Client: Which surface of the target does this minibinder cover? The target is a PRD domain-containing protein from Bacillaceae.

Target: MNKDSFTEEEKKLLEKSGDVTLCIKAYEFAIKQMENEKIYMTDFQRVSLLSHISGMVYRSVTGEKLFAIDHNLFAGISNESLHIAKKIKEYIGNLPEDEIYLLSIHFENAKRNSFSKGEL

Starting binder: SREERVRRVLRRMVEAKKESPAKAQEVLREVIASEDDPMVIDMGEYAFGLVYTGGDLPERFARRQGVDV

Here is the predicted structure of the unmutated complex.
């Protein structure tokens, strides 16, 4: 996917990342991981995911650290969601393990969409 | 400041949660569109994610950031 296929809103998010190429590639990688697990997002969920990935790329290139994570708040997240998040964090690089928790919520919430054929 | 923007976002998110998860989503959409600082946006996304976990988790997170809720 190249920059021309993104909306103006999405282009702003890409530019905030500090590395547009890496952000696009990480976002494409995330979409593929979701497809492999049959997780499908609404339009807004995809914008929210891109926003978060942009923030991760920004922290990867600047060295800024995410705020402290209280792991107790994430006890209910599936291993599937955490595994996808870990792959994306590793794809972006230069990020601590704590980055996987906030990202994994995006996938956990998408699993609740009726059209994702969730395990309800 | 970043801290002030974070507190405003978190207060809005907690208030929206009291109405509905749909209202919380509308607030997050506005935050993504209006904020330039990825950390402020990600704080909003974190609070939004906690809305679906349930209970008073969004309020607890907001209080840790200095929001009086």
């Amino acid at each position: 996917m190249n920059k021309d296929s993104f909306t103006e809103e999405e282009k702003k998010l890409l530019e905030k990342s500090g590395d547009v190429t890496l952000c696009i590639k990480a976002y494409e990688f995330a979409i593929k991981q979701m497809e492999n697990e049959k997780i499908y997002m609404t339009d807004f969920q995809r914008v929210s995911l891109l926003s978060h990935i942009s923030g991760m790329v920004y922290r990867s290139v600047t060295g800024e650290k995410l705020f402290a994570i209280d792991h107790n708040l994430f006890a209910g997240i599936s291993n599937e969601s955490l595994h996808i998040a870990k792959k994306i964090k590793e794809y972006i690089g230069n990020l601590p393990e704590d980055e996987i928790y906030l990202l994994s919520i995006h996938f956990e919430n998408a699993k609740r969409n009726s059209f994702s054929k969730g395990e309800l | 400041s970043r801290e002030e923007r974070v507190r405003r976002v978190l207060r809005r998110m907690v208030e929206a949660k009291k109405e509905s998860p749909a209202k919380a989503q509308e607030v997050l959409r506005e935050v993504i569109a209006s904020e330039d600082d990825p950390m402020v946006i990600d704080m909003g996304e974190y609070a939004f994610g906690l809305v679906y976990t349930g209970g008073d988790l969004p309020e607890r997170f907001a209080r840790r950031q200095g929001v009086d809720v």

Consultant: A mostly helical face, where the target's hydrophobic Phe44, Phe67, Leu73 and Phe74 accompany polar Ser51, His52 and Arg59. Every structure and binding effect here is computed, not measured. We compare each variant with the working design, the best so far.

Client: Binder Asp42, in helix 3, hydrogen-bonds to target His52 and forms a salt bridge with Arg59. Does Asp42Leu weaken or strengthen the predicted association?

Consultant: It does neither, so aspartate stays. Leucine lies against target Phe67 and Leu102, perhaps repaying the lost polar bonds with hydrophobic contact.

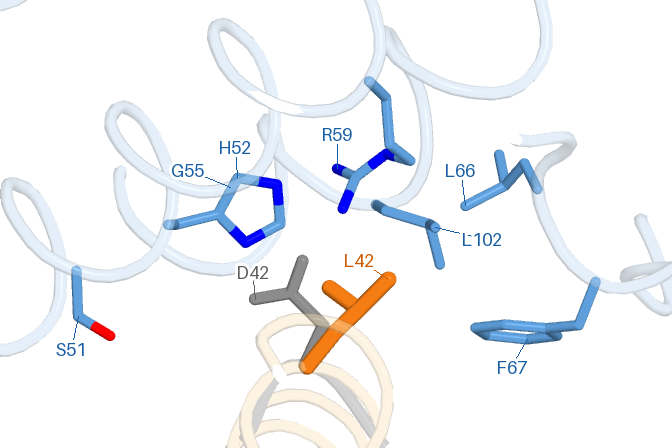
Asp42Leu, with the old side chain gray, the new one orange, and target residues including His52, Arg59 and Phe67 blue. Here and below, any dashes link polar atoms that lie close in one sampled model; a bond that most other predictions lack is treated as absent in the text.

Client: Up, down, or flat: predicted binding after Asp42Thr, replacing that same aspartate?

Consultant: Up, and it joins the working design. Threonine hydrogen-bonds to target Arg59, while binder Met39 moves toward target Tyr58 and Arg59. A compact, neutral side chain that retains a polar bond may fit better.

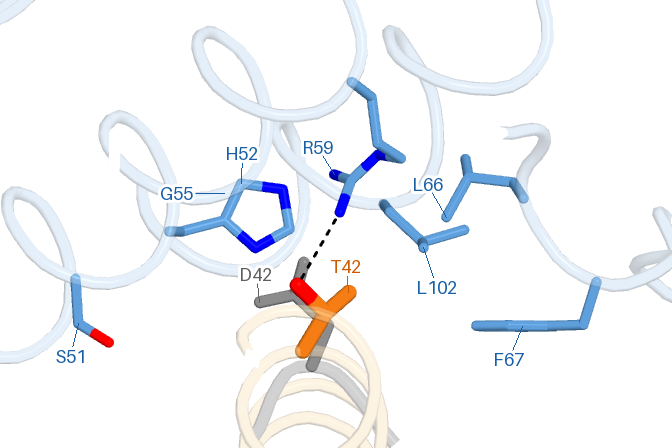
Asp42Thr near target His52, Gly55 and Arg59.

Client: Binder Leu50, in helix 3, rests on target Leu73. Briefly: Leu50Tyr and binding?

Consultant: Greatly impairs it in the prediction. Tyrosine reaches target Ile77 and Ile105 instead, and contacts rearrange elsewhere, suggesting that the larger ring disturbs how the helix sits.

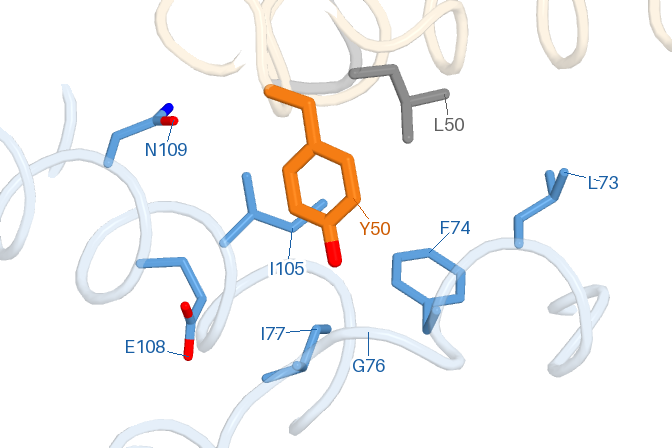
Leu50Tyr among target Leu73, Ile77 and Ile105.

Client: Asp36, in a binder loop, only grazes target Lys16. Your verdict on Asp36Trp: a help, a hindrance, or neither?

Consultant: A large predicted hindrance. Tryptophan finds no lasting partner on the target. Its contacts explain little, though a bulky hydrophobic ring may suit this loop poorly.

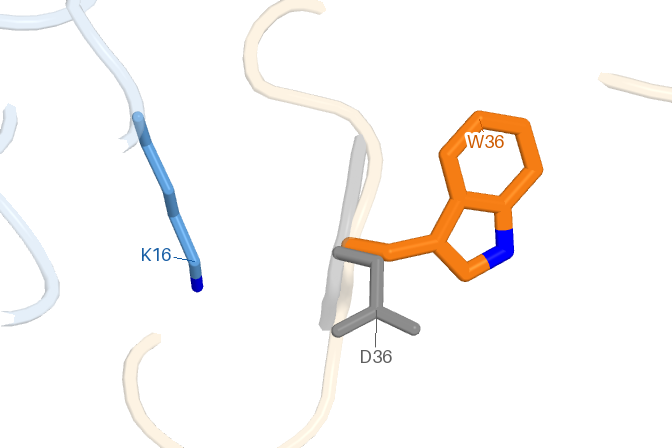
Asp36Trp with target Lys16.

Client: Binder Pro38, early in helix 3, leans on target Tyr58. Tell me plainly whether Pro38Asp helps or harms.

Consultant: It harms predicted binding severely, although aspartate touches target Gly55 and Tyr58 and forms a salt bridge with Arg59. Proline's rigid, nonpolar ring may be worth more than that charge pair.

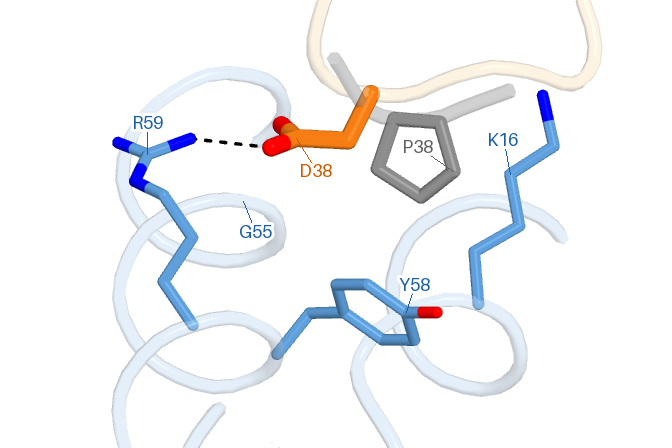
Pro38Asp beside target Gly55, Tyr58 and Arg59.

Client: Binder Tyr46, in helix 3, contacts target Phe67, Leu73, Phe74, Leu102 and Ile105. Does Tyr46Val weaken or strengthen the association?

Consultant: It strengthens the modelled association and is carried forward. Valine retains target Phe74 and Leu102, while binder Phe48 gains target Phe44. A smaller hydrophobic group may let the helix settle better, despite touching less itself.

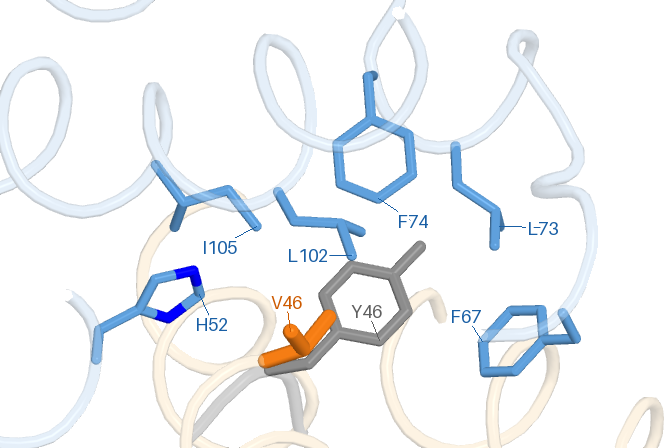
Tyr46Val facing target Phe67, Phe74 and Leu102.

Client: Next door, binder Glu45 hydrogen-bonds to target Ser51 and His52, including the histidine's backbone. Up, down, or flat after Glu45Met?

Consultant: Predicted binding goes far down, and the binder can no longer be placed reliably. Methionine cannot reproduce the carboxylate's hydrogen bonds, which probably anchor the interface.

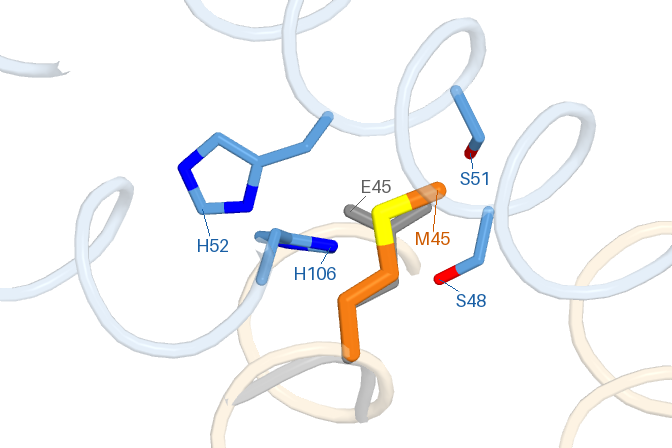
Glu45Met laid onto the earlier design's pose, near target Ser51 and His52.

Client: Binder Thr42 hydrogen-bonds to target Arg59 and touches Leu66. Briefly: Thr42Trp and binding?

Consultant: It is predicted to impair it badly. The binder shifts, putting tryptophan against target Ile105, Glu108, Asn109 and Arg112. The original site apparently accommodates leucine but nothing this bulky, so threonine stays.

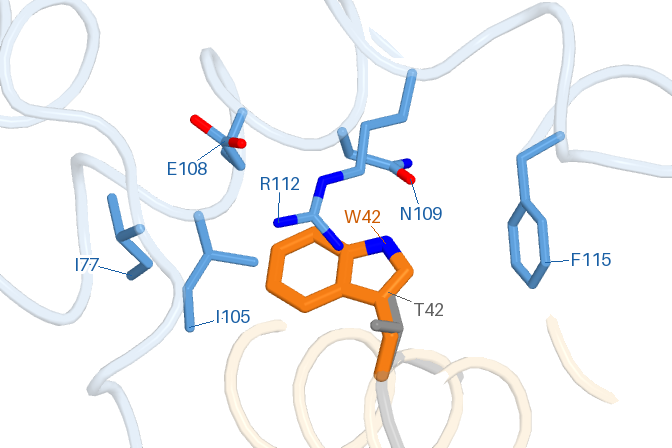
Thr42Trp with the old binder laid onto the new pose, near target Ile105, Glu108, Asn109 and Arg112.

Client: Binder Tyr52, late in helix 3, brushes target Asn109 and Arg112. Is Tyr52His a help, a hindrance, or neither?

Consultant: Neither, really, by prediction, and it is not adopted. Histidine skims the same residues, suggesting that neither ring contributes much.

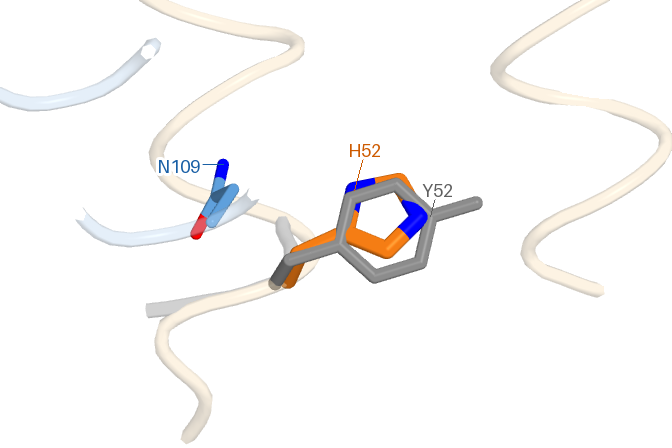
Tyr52His near target Asn109.

Client: Back to binder Asp36 and its faint contact with target Lys16. Tell me plainly whether Asp36Asn helps or harms.

Consultant: Neither, as computed, so aspartate stays. Asparagine makes the same faint contact. Taken with tryptophan, this suggests that small size and polarity matter more here than charge.

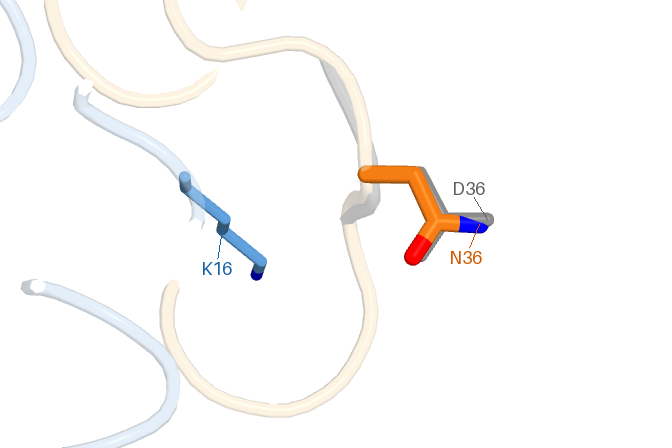
Asp36Asn beside target Lys16.

Client: Binder Met39, in helix 3, lies against target Tyr58, Arg59, Glu64 and Leu66. Does Met39Ile weaken or strengthen the association?

Consultant: It does neither in the prediction, and methionine remains. Isoleucine exchanges target Glu64 for Phe67 and keeps the rest, so either hydrophobic shape seems adequate.

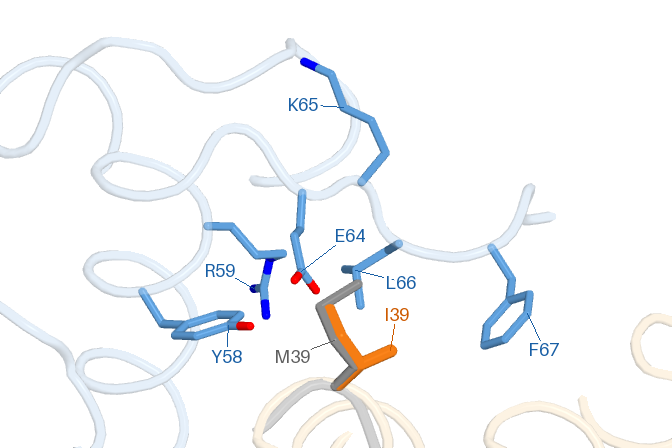
Met39Ile among target Tyr58, Arg59, Leu66 and Phe67.

Client: Binder Arg2, in helix 1, forms a salt bridge with target Glu64. Up, down, or flat: expected binding after Arg2His?

Consultant: Down. Histidine meets target Phe67 instead. Shorter and mostly uncharged, it probably cannot replace arginine's attraction to the glutamate.

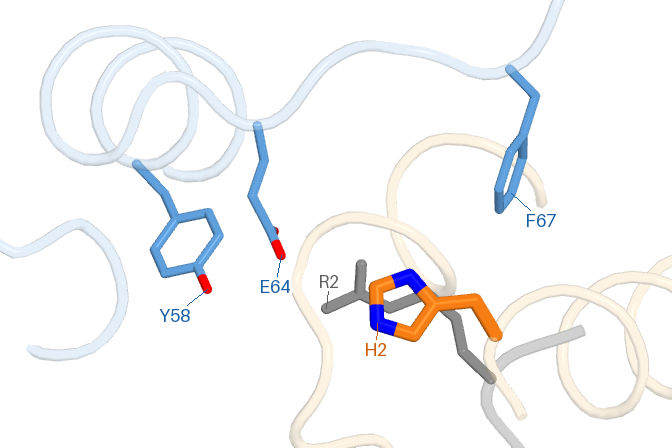
Arg2His near target Glu64 and Phe67.

Client: In helix 3, binder Ile41 hardly reaches target Lys16 and Ser51, and binder Tyr52 still skims target Asn109 and Arg112. Briefly: Ile41Arg plus Tyr52Met, and binding?

Consultant: The pair improves predicted binding, and both enter the working design. Arginine touches target Leu13 and hydrogen-bonds to Ser51, though it approaches the similarly charged Lys16. Methionine makes a backbone hydrogen bond with target Arg112. Binder Asp36 also gains a salt bridge to target Lys16, possibly offsetting the repulsion. Neither edit can take the credit alone.

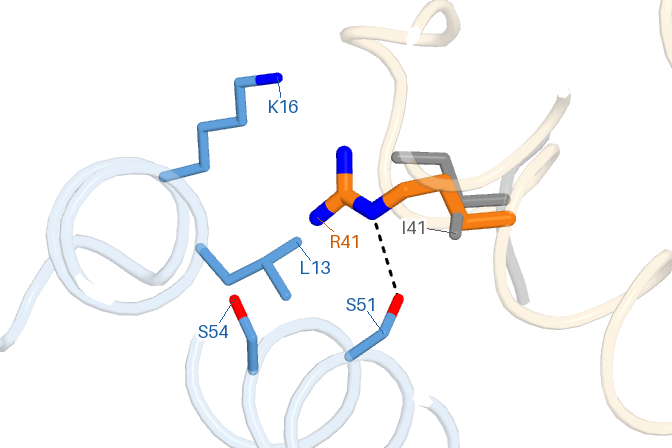
Ile41Arg near target Leu13, Lys16 and Ser51.

Client: Binder Gln65, in helix 4, sits against target Phe67. Could you give me your verdict on Gln65Ile?

Consultant: A major hindrance to modelled binding. Isoleucine still touches that phenylalanine, but binder Arg41 loses target Leu13 and Ser51, and binder Glu45 loses a hydrogen bond to target His52. The damage may be indirect, as the local contact doesn't explain it.

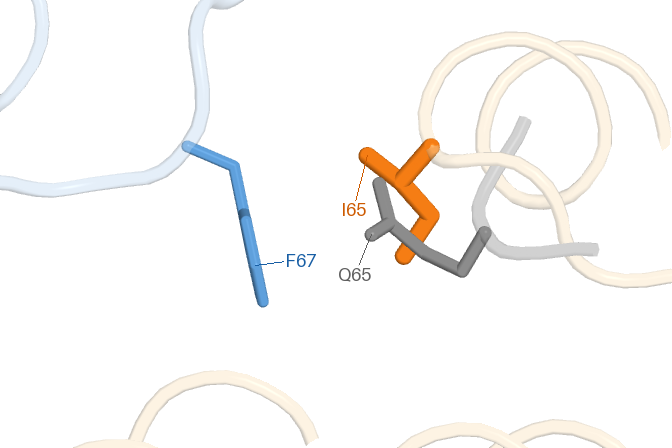
Gln65Ile beside target Phe67.

Client: Binder Ile32, in helix 2, nestles against target Leu13, Ser48 and Ser51. Plainly, does Ile32Leu help or harm?

Consultant: Neither, really, in the prediction, so isoleucine stays. Leucine only brushes target Glu9, Val47, Ser48 and Ser51, while binder Glu3 gains target Phe67. A snug fit here may be dispensable.

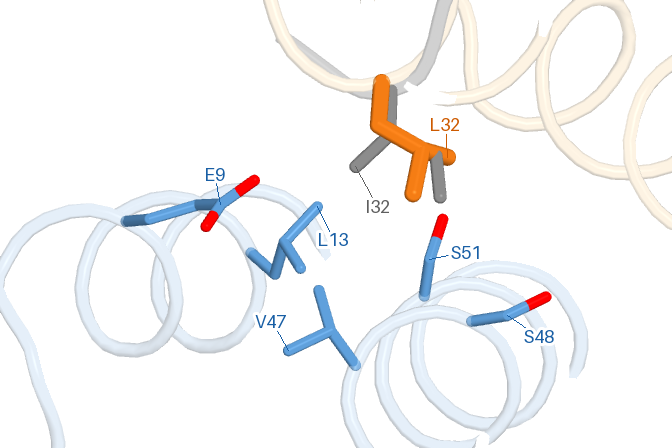
Ile32Leu near target Leu13, Ser48 and Ser51.

Client: Binder Arg29, in helix 2, rests on target Phe44, and binder Arg41 engages target Leu13 and Ser51. Does Arg29Gly with Arg41Lys weaken or strengthen the association?

Consultant: Neither, as modelled, and both arginines remain. The replacements keep only glancing contact with those partners, while binder Met39 regains target Tyr58. Neither arginine looks essential, although the edits could offset each other.

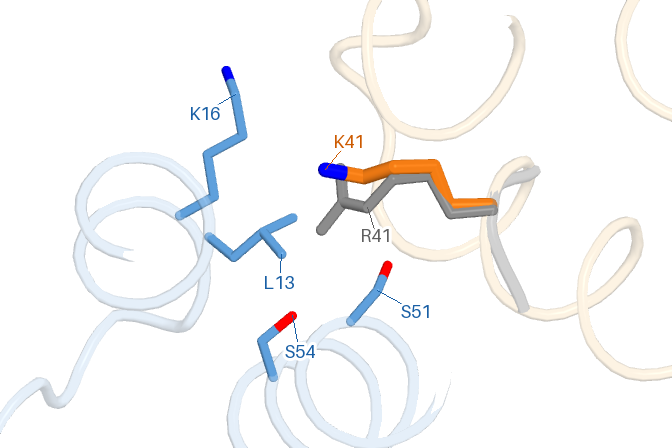
Arg41Lys beside target Leu13, Lys16 and Ser51.

Client: Binder Gly49, in helix 3, scarcely meets target Ile105 and Asn109, while binder Phe61, in helix 4, contacts target Leu73. Up, down, or flat after Gly49Tyr with Phe61Tyr?

Consultant: Down, by prediction. Binder Tyr49 reaches target Ile77, Ile105 and Glu108, and binder Tyr61 keeps target Leu73. However, binder Thr42 and Glu45 fit less closely against target Arg59 and Ser51, respectively. Added bulk may nudge helix 3, but either edit could be responsible.

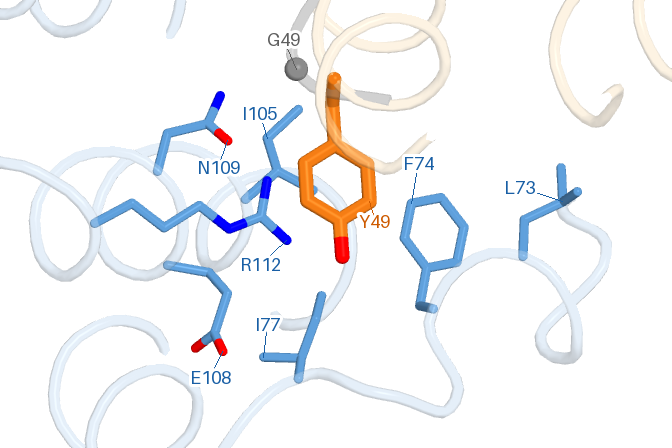
Gly49Tyr among target Ile77, Ile105 and Glu108.

Client: In helix 4, binder Arg64 forms a salt bridge with target Asp70, and binder Gln65 touches target Phe67. Briefly: Arg64Ala plus Gln65Phe, and binding?

Consultant: No real predicted effect, so neither is kept. Alanine has no stable partner, while phenylalanine lies against target Phe67. Aromatic contact may compensate for the lost bridge, or that bridge may matter little.

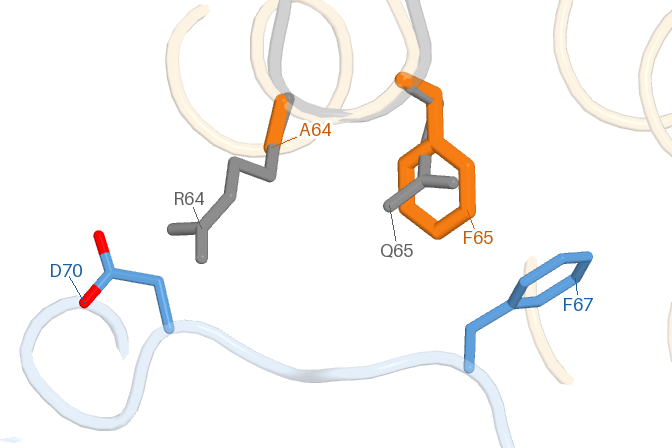
Arg64Ala and Gln65Phe near target Phe67 and Asp70.

Client: Which design ranks best overall?

Consultant: The one carrying Ile41Arg, Asp42Thr, Tyr46Val and Tyr52Met. Its predicted binding is far better than the starting binder's, and its interface is modelled with confidence.

Its sequence: SREERVRRVLRRMVEAKKESPAKAQEVLREVIASEDDPMVRTMGEVAFGLVMTGGDLPERFARRQGVDV

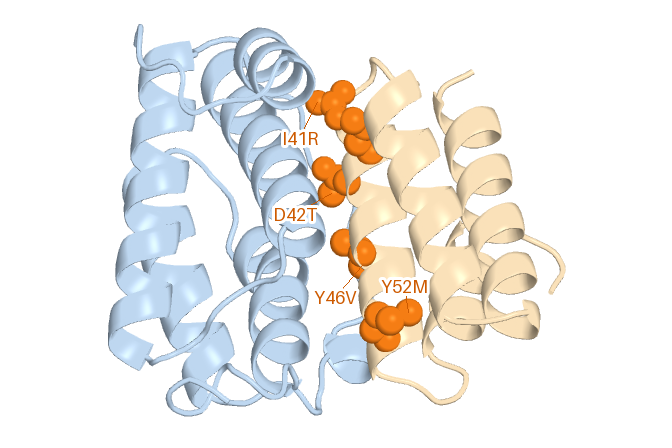
The whole final complex, with the target pale blue, the binder pale orange and side chains that differ from the start as orange spheres.

Client: So what does this target want from a binder?

Consultant: The predictions favor a closely seated helix 3. On the polar side, that means binder Glu45 bonding to target Ser51 and His52, and a compact threonine at 42 for target Arg59. On the hydrophobic side, it means proline at 38 against target Tyr58, methionine or isoleucine at 39, and a modest valine at 46 against target Phe74 and Leu102. They also favor binder Arg41 and Met52 taken together, Arg2 opposite target Glu64, and a small polar residue at loop position 36.

They disfavor tryptophan at binder positions 36 and 42, tyrosine at 50, paired tyrosines at 49 and 61, aspartate at 38, methionine at 45 and isoleucine at 65. On this surface, an extra contact seems worth little if it unsettles the rest of the interface.